Interviewer: The target is the bacterial ferredoxin-type protein NapG: MTTHSRRDVLRKGVQIGAVGVGAGLLWGLFLQKTGRAQGFVPRPPGALPPNEFETACSKCGLCVEACPYDTLKLAGFKDIAAPGTPFFEPREIPCYMCRDIPCVKACPSGALPHTFEDITKAKMGVAAIDHNSCLSWQGLRCEICYRDCPEQNKAIIIENHPRLLSKHAMFVPVVMPDSCTGCGLCVHSCPTDRPSINIVDPEKFLGKIGDHYRLGWKEKLDARAVPEAPMKDAGKPGGLDFLNSELP

The starting design is a 90-residue minibinder: MEERVRVLVERLMVFIRANFPEEVLESAEYIRERFEEQLEDLARNPRDNLLVVKIGGVYFYIVKKDGKLRVIPRIVRSSEENDRIVEELR

Backbone model:
């Protein structure tokens, strides 16, 4: 551990730090760009994967006519979706998750397969919250997306974030991507002028960003917030039996 | 505030103080306030029967059935597990 070894360690530490900062800045720019570049619009529930959907769709408009809420519309030449194919804009009119799924039943070509029978299994997209603009994530009391979610408590839950991790947010809505149908009711209901929750393409957002972006603060919280003793403890005031004893 | 809500919040805070590390407890007064608001809304609204609140790694399933409130804390590790519990409690 002489001057040469110490100098080499410092040089490597600076290089590692510079790479880490550079990677963080590039990742931040990527997230900003993907959040601002809204190149995704949802299709009707149960639609085939994007490339297969565009091939199979006969552009007949029968699903649009069948929608009782006027949610679906046919794409023009200026829309992101291929012209003549159906899509919707959740901020305008979201999918109301009809149990009888009339849009699917109306499809003659199999682009919306009739084997799709359970609306709760739809994957029209995934809701993603912009933590920088969300009122709740900025410390205000807002739970409108949670309240209006048709899969409440499954696709959106309320999560407590201690002040150590978030100065402004203590009980916040969190999207569970696997349980989200992408219906967009949360987007429609969001009170900010530009909605702070949006339906995004899960392939572009979650497969590259979500796991790494969230895991850092979640791991820290989970490690410190997990009870170390068994929560079931007969006879103690802080135990499960005490918690659920008969209320007045 | 409803008597049953007041009692349940007090028990929740005793349970949380007994079972969670100090870092969570720094927010104890805020946690109490939010539970008071959330449970009062659950108790008053006949269409609301379930509230799921996550604190750290613990999911609190607060169930209203036949006018009675019950709390089920669980350590839940996946969204699939949460979905099953929610359907079971529905």
């Amino acid at each position: 551990m002489t001057t040469h070894s110490r100098r080499d360690v410092l040089r490597k530490g600076v290089q590692i730090g510079a790479v880490g900062v550079g990677a963080g800045l590039l990742w931040g720019l990527f997230l900003q760009k993907t959040g601002r570049a809204q190149g995704f619009v949802p299709r009707p529930p149960g639609a085939l994967p994007p490339n297969e959907f565009e091939t199979a769709c006969s552009k007949c408009g029968l699903c649009v006519e069948a929608c009782p809420y006027d949610t679906l519309k046919l794409a023009g030449f200026k829309d992101i979706a291929a012209p003549g194919t159906p899509f919707f804009e959740p901020r305008e009119i979201p999918c109301y998750m009809c149990r009888d799924i009339p849009c699917v039943k109306a499809c003659p070509s199999g682009a919306l397969p009739h084997t799709f029978e359970d609306i709760t299994k739809a994957k029209m997209g995934v809701a993603a919250i912009d933590h920088n603009s969300c009122l709740s994530w900025q410390g205000l009391r807002c739970e409108i997306c949670y309240r209006d979610c048709p899969e409440q408590n499954k696709a959106i839950i309320i999560e407590n974030h201690p002040r150590l991790l978030s100065k402004h947010a203590m009980f916040v809505p969190v999207v569970m991507p696997d349980s989200c149908t992408g219906c967009g009711l949360c987007v429609h209901s969001c009170p900010t002028d530009r909605p702070s929750i949006n339906i995004v393409d899960p392939e572009k957002f979650l497969g590259k960003i979500g796991d790494h972006y969230r895991l850092g603060w979640k791991e820290k919280l989970d490690a410190r917030a997990v009870p170390e003793a068994p929560m079931k403890d007969a006879g103690k005031p802080g135990g499960l039996d005490f918690l659920n004893s008969e209320l007045p | 505030m409803e008597e049953r809500v007041r009692v349940l919040v007090e028990r929740l805070m005793v349970f949380i103080r007994a079972n969670f590390p100090e870092e969570v407890l720094e927010s104890a007064e805020y946690i109490r306030e939010r539970f008071e608001e959330q449970l009062e809304d659950l108790a008053r609204n006949p269409r609301d029967n379930l509230l799921v609140v996550k604190i750290g790694g613990v999911y609190f399933y607060i169930v209203k059935k036949d006018g009675k409130l019950r709390v089920i804390p669980r350590i839940v590790r996946s969204s699939e597990e949460n979905d099953r519990i929610v359907e079971e409690l529905r």

How does it sit?

Designer: The binder's first strand pairs with the target's strand around I158. Helix 1 holds the target's tail near L243 and L247, helix 2 faces its R141, E143 and F171, and helix 3 meets its K154. All structures and binding outcomes here are computational predictions, not measurements.

Interviewer: The first trial is F15Y/K54E. What do those binder residues touch?

Designer: F15 rests on the target's M231, G238, G239 and L243, while K54 pairs backbones with its I158 and N160 and forms a salt bridge to E159. Predicted affinity is lower, with no reliable pose. Glutamate may repel E159, but either substitution could be responsible.

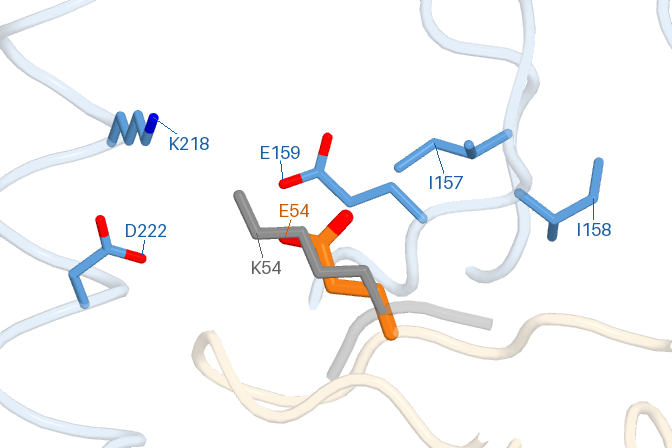
K54E overlaid on the earlier pose near I157, E159 and K218, with the old side chain gray, the new one orange and target residues blue. The close-ups each come from a single predicted structure, whose polar contacts are dashed; only those that persist from model to model count as bonds in the text.

Interviewer: What about E87P, in helix 3?

Designer: E87 forms a salt bridge with the target's K154. The substitution is predicted to impair binding, and the binder's placement becomes uncertain. Proline removes the charge and probably disturbs the helix.

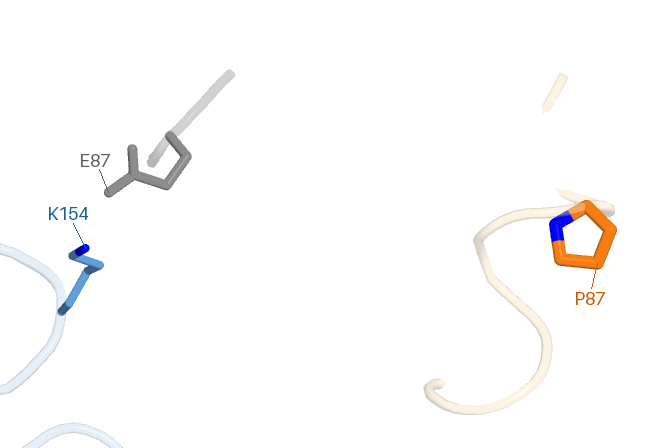
E87P overlaid on the earlier pose beside the target's K154.

Interviewer: And E23K/Y30Q, in helix 2?

Designer: E23 touches the target's L164 and pairs with R224, and Y30 lies against its M170. The combination is computed to be unfavorable, without a dependable pose. Charge reversal, loss of the ring or both could explain it.

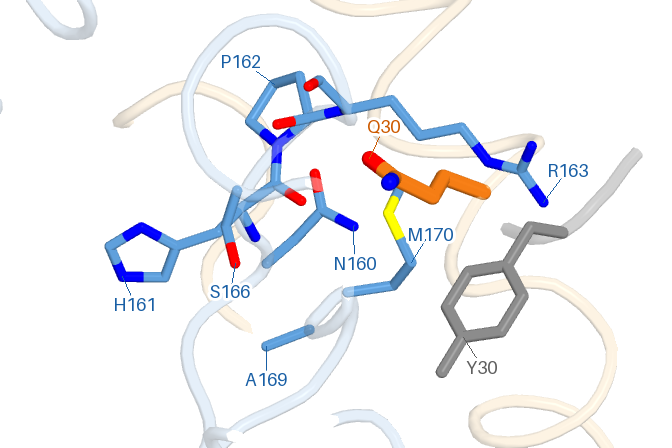
Y30Q overlaid on the earlier pose near the target's N160, S166 and M170.

Interviewer: How does E3Y/I31M fare?

Designer: E3, in helix 1, touches the target's P248, and I31, in helix 2, meets its N160 and F171. Predicted affinity decreases. With no trustworthy pose, the cause stays unclear.

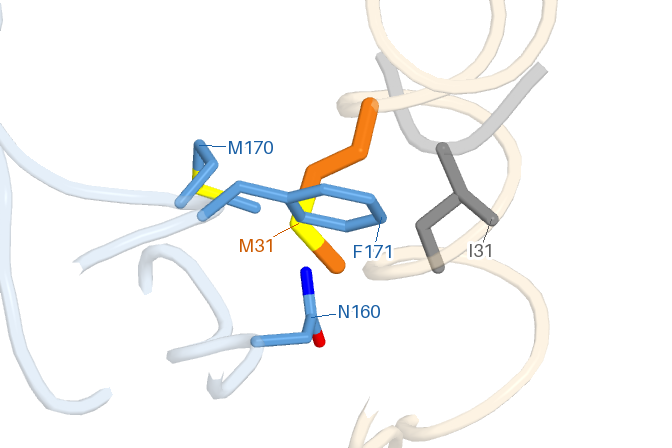
I31M overlaid on the earlier pose near the target's N160, M170 and F171.

Interviewer: What does E33K do?

Designer: E33, in helix 2, forms a salt bridge with the target's R141. Lysine is predicted to be deleterious, and no clear pose emerges. It presumably turns attraction into repulsion.

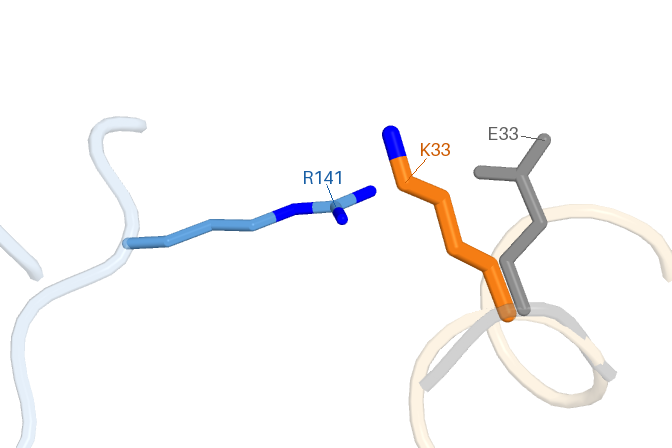
E33K overlaid on the earlier pose beside the target's R141.

Interviewer: And I55K, on the first strand?

Designer: I55 sits against the target's N160. Predicted affinity is lower, and the pose is unresolved. A long, charged side chain may fit poorly beside the paired strands.

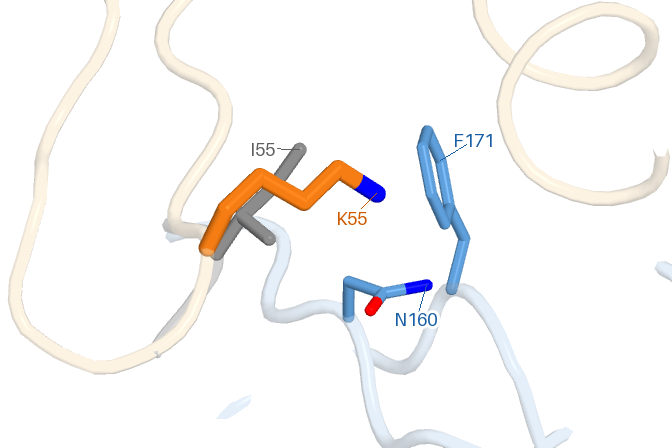
I55K overlaid on the earlier pose near the target's N160 and F171.

Interviewer: What happens with L8M/R90L?

Designer: L8, in helix 1, contacts the target's L247, while the terminal R90 lies near the like-charged K154. The pair is predicted to impair binding, leaving no convincing pose. Relieving repulsion ought to help, so the contacts offer little explanation. The starting design remains the running best.

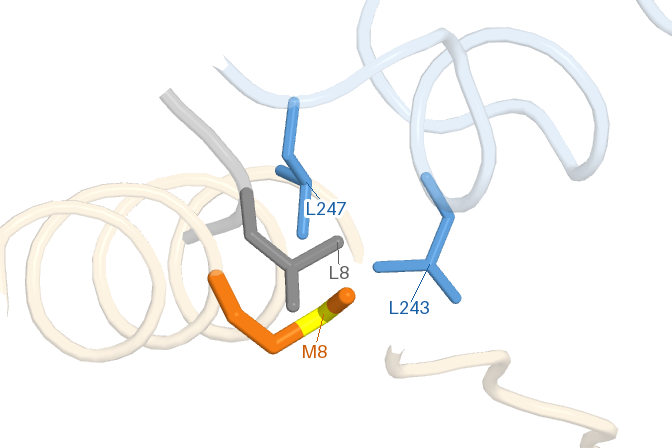
L8M with the target's L243 and L247.

Interviewer: Next is P21L/R34F.

Designer: P21, in a loop, touches the target's A225. R34, in helix 2, contacts its F171 and pairs with E143, but also presses against the positive R141. Predicted affinity increases, making this the running best. L21 meets the target's R224 and P227, and F34 lies on I158 and F171. Elsewhere, the binder's Q38 gains a hydrogen bond to R147 and its I55 reaches F171, while its S79 loses a hydrogen bond to D178. Trading repulsion for hydrophobic packing plausibly helps, though neither substitution is tested alone.

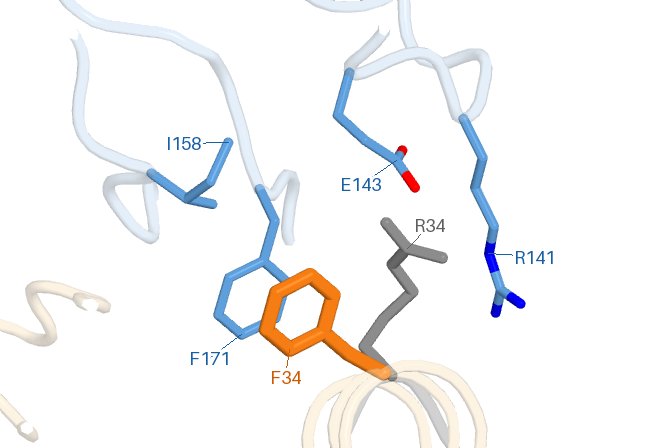
R34F with the target's R141, E143, I158 and F171.

Interviewer: From there, what about L21V/I55L?

Designer: L21 rests on the target's R224 and P227, and I55 on its N160 and F171. Predicted affinity is far lower, with no reliable placement. The strand may prefer isoleucine's branching, which lysine also lacks, but valine could share the blame.

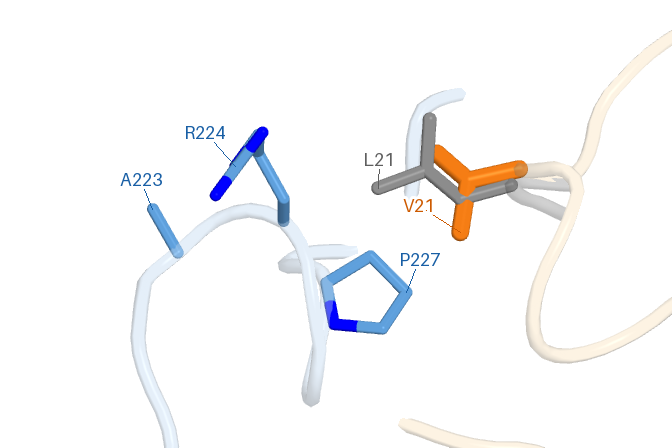
L21V overlaid on the earlier pose near the target's A223, R224 and P227.

Interviewer: And Y59F, on the second strand?

Designer: Y59 contacts the target's I157. The substitution is computed to be favorable and joins the running best. F59 keeps that contact, so the contacts do not explain the gain; perhaps this nonpolar spot suits a ring without a hydroxyl.

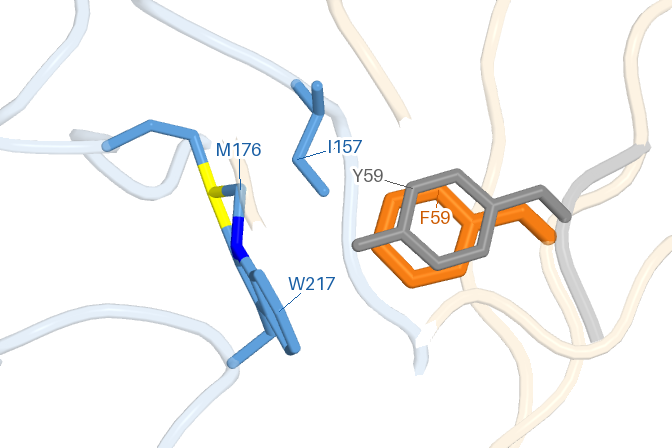
Y59F with the target's I157, M176 and W217.

Interviewer: How does F34E turn out?

Designer: F34 covers the target's I158 and F171. Glutamate is predicted to be strongly deleterious, and no dependable pose remains. Since arginine also belongs to a lower-ranked design, this position seems to favor a hydrophobic side chain over either charge.

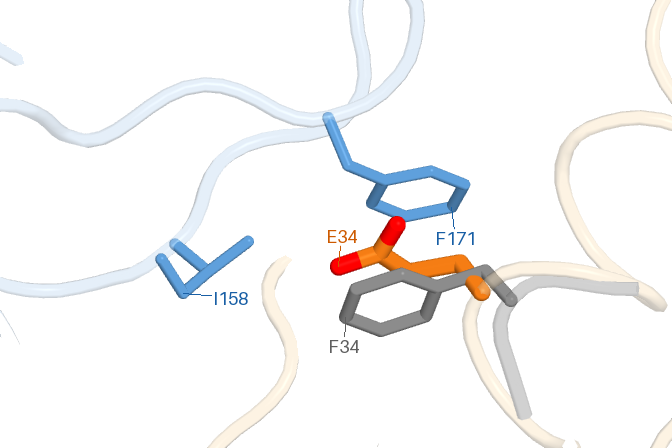
F34E overlaid on the earlier pose near the target's I158 and F171.

Interviewer: What about L21P/D83E?

Designer: In the running best, L21 now touches the target's A225, while D83, in helix 3, contacts its K154 and hydrogen-bonds to S179. Predicted affinity is higher, and both substitutions carry forward. The restored proline only grazes the target's R224. E83 keeps aspartate's contacts and also nestles against S179, and the binder's F15 gains contact with L240. Glutamate's reach may help, though its share is unknown. Leucine at 21 appears dispensable.

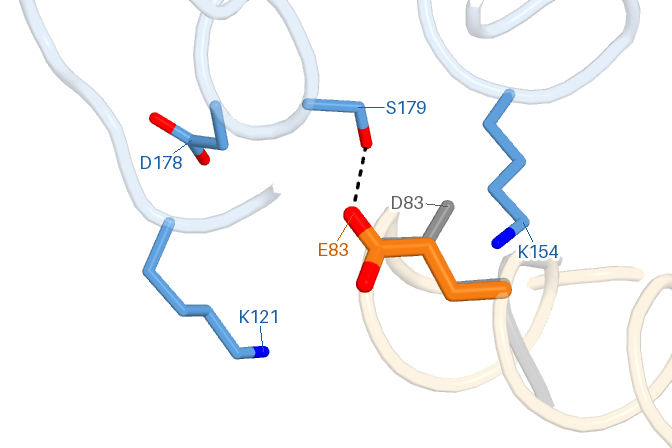
D83E with the target's K121, K154, D178 and S179.

Interviewer: And V58A, on the second strand?

Designer: V58 touches the target's M231. Alanine is predicted to be neutral, so the running best keeps valine. The binder's A58 and I75 now meet the target's V226, while its K54 loses contact with I157 and its I55 with F171. These shifts may cancel out.

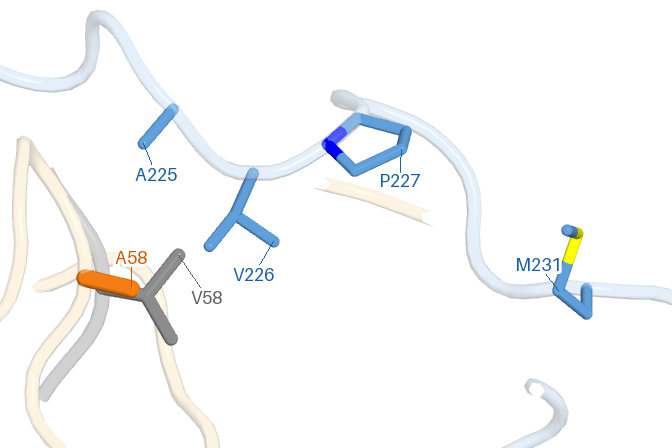
V58A with the target's A225, V226, P227 and M231.

Interviewer: What does Q38R do, in helix 2?

Designer: Q38 hydrogen-bonds to the target's E143 and R147. Arginine is predicted to improve binding and enters the running best. R38 forms a salt bridge with E143, although the R147 bond goes and the binder's I55 loses contact with F171. It likely restores the charge pairing that R34 supplied, from a more suitable position.

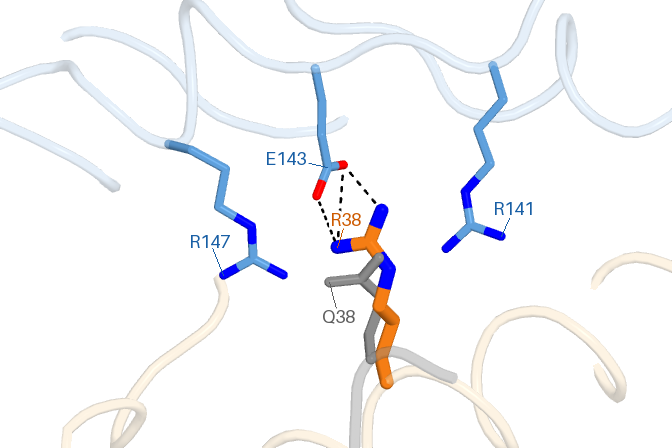
Q38R with the target's R141, E143 and R147.

Interviewer: How about L50F/V71E?

Designer: L50, on the first strand, contacts the target's N153 and bonds to it through its backbone. V71, on the third, only brushes the target's L243 and N244. Predicted affinity decreases. E71 contacts L243 and makes a backbone hydrogen bond to N244, and the binder's V53 reaches I158. However, the binder's F50 and V52 lose their bonds to N153, its L51 leaves Y146, its R11 loses a bond to E246, and its E87 nears the like-charged E151. The ring may unsettle the strand, but the substitutions' effects cannot be separated.

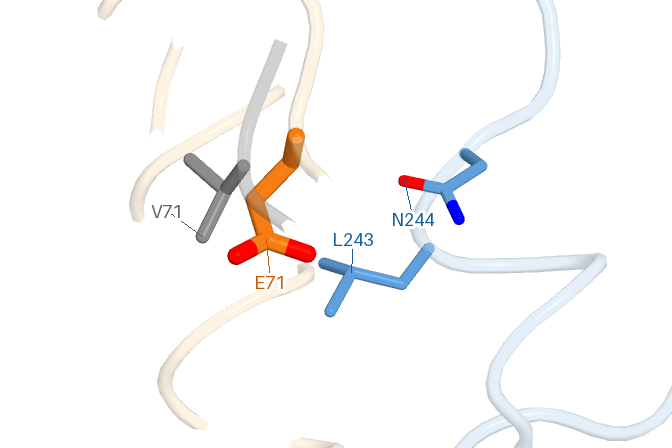
V71E with the target's L243 and N244.

Interviewer: And D41Q/V71M?

Designer: D41, in helix 2, has no lasting target contact, and V71 skims the target's L243 and N244. Predicted affinity is essentially unchanged, so neither substitution is kept. The new residues engage no further, suggesting peripheral positions, while the binder's R4 and L12 lose contact with L247 and L243, respectively.

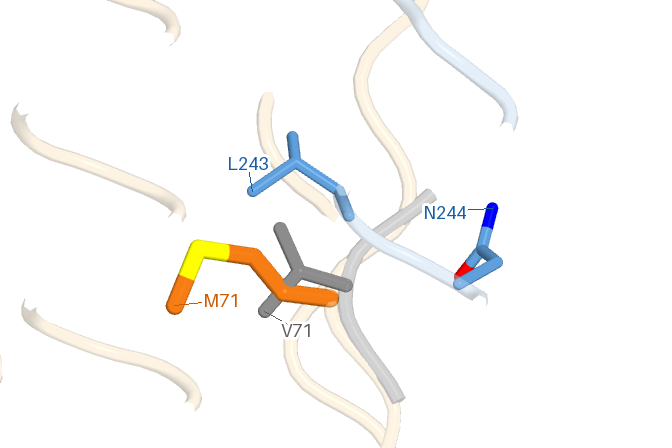
V71M with the target's L243 and N244.

Interviewer: Which design is best overall?

Designer: The one carrying R34F/Q38R/Y59F/D83E. Its predicted affinity is far higher than the start's, and its interface is modelled with confidence: MEERVRVLVERLMVFIRANFPEEVLESAEYIREFFEERLEDLARNPRDNLLVVKIGGVFFYIVKKDGKLRVIPRIVRSSEENERIVEELR

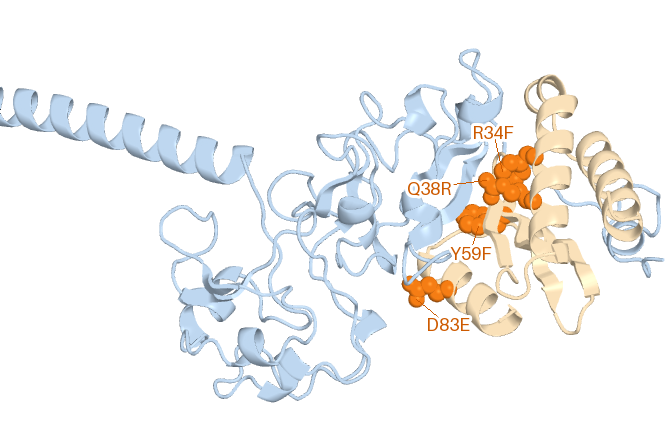
The final complex, with the target pale blue, the binder pale orange and side chains that differ from the start as orange spheres.

Interviewer: What does this target want from a binder?

Designer: The predictions favor keeping the binder's strand at 50 to 55 against the target's N153 and I158 to N160, with K54 facing E159 and isoleucine at 55. They favor phenylalanine at binder positions 34, over I158 and F171, and 59, against I157 and M176. Helix 1 holds the target's tail through V7, L8, R11, L12 and F15.

Around that core, they favor complementary charges: the binder's R38 at E143, its E37 at R141, and its E83 and E87 near K154. They disfavor charge at 34, lysine at 33 or 55, and proline at 87, along with changes that loosen the strand's hold on N153.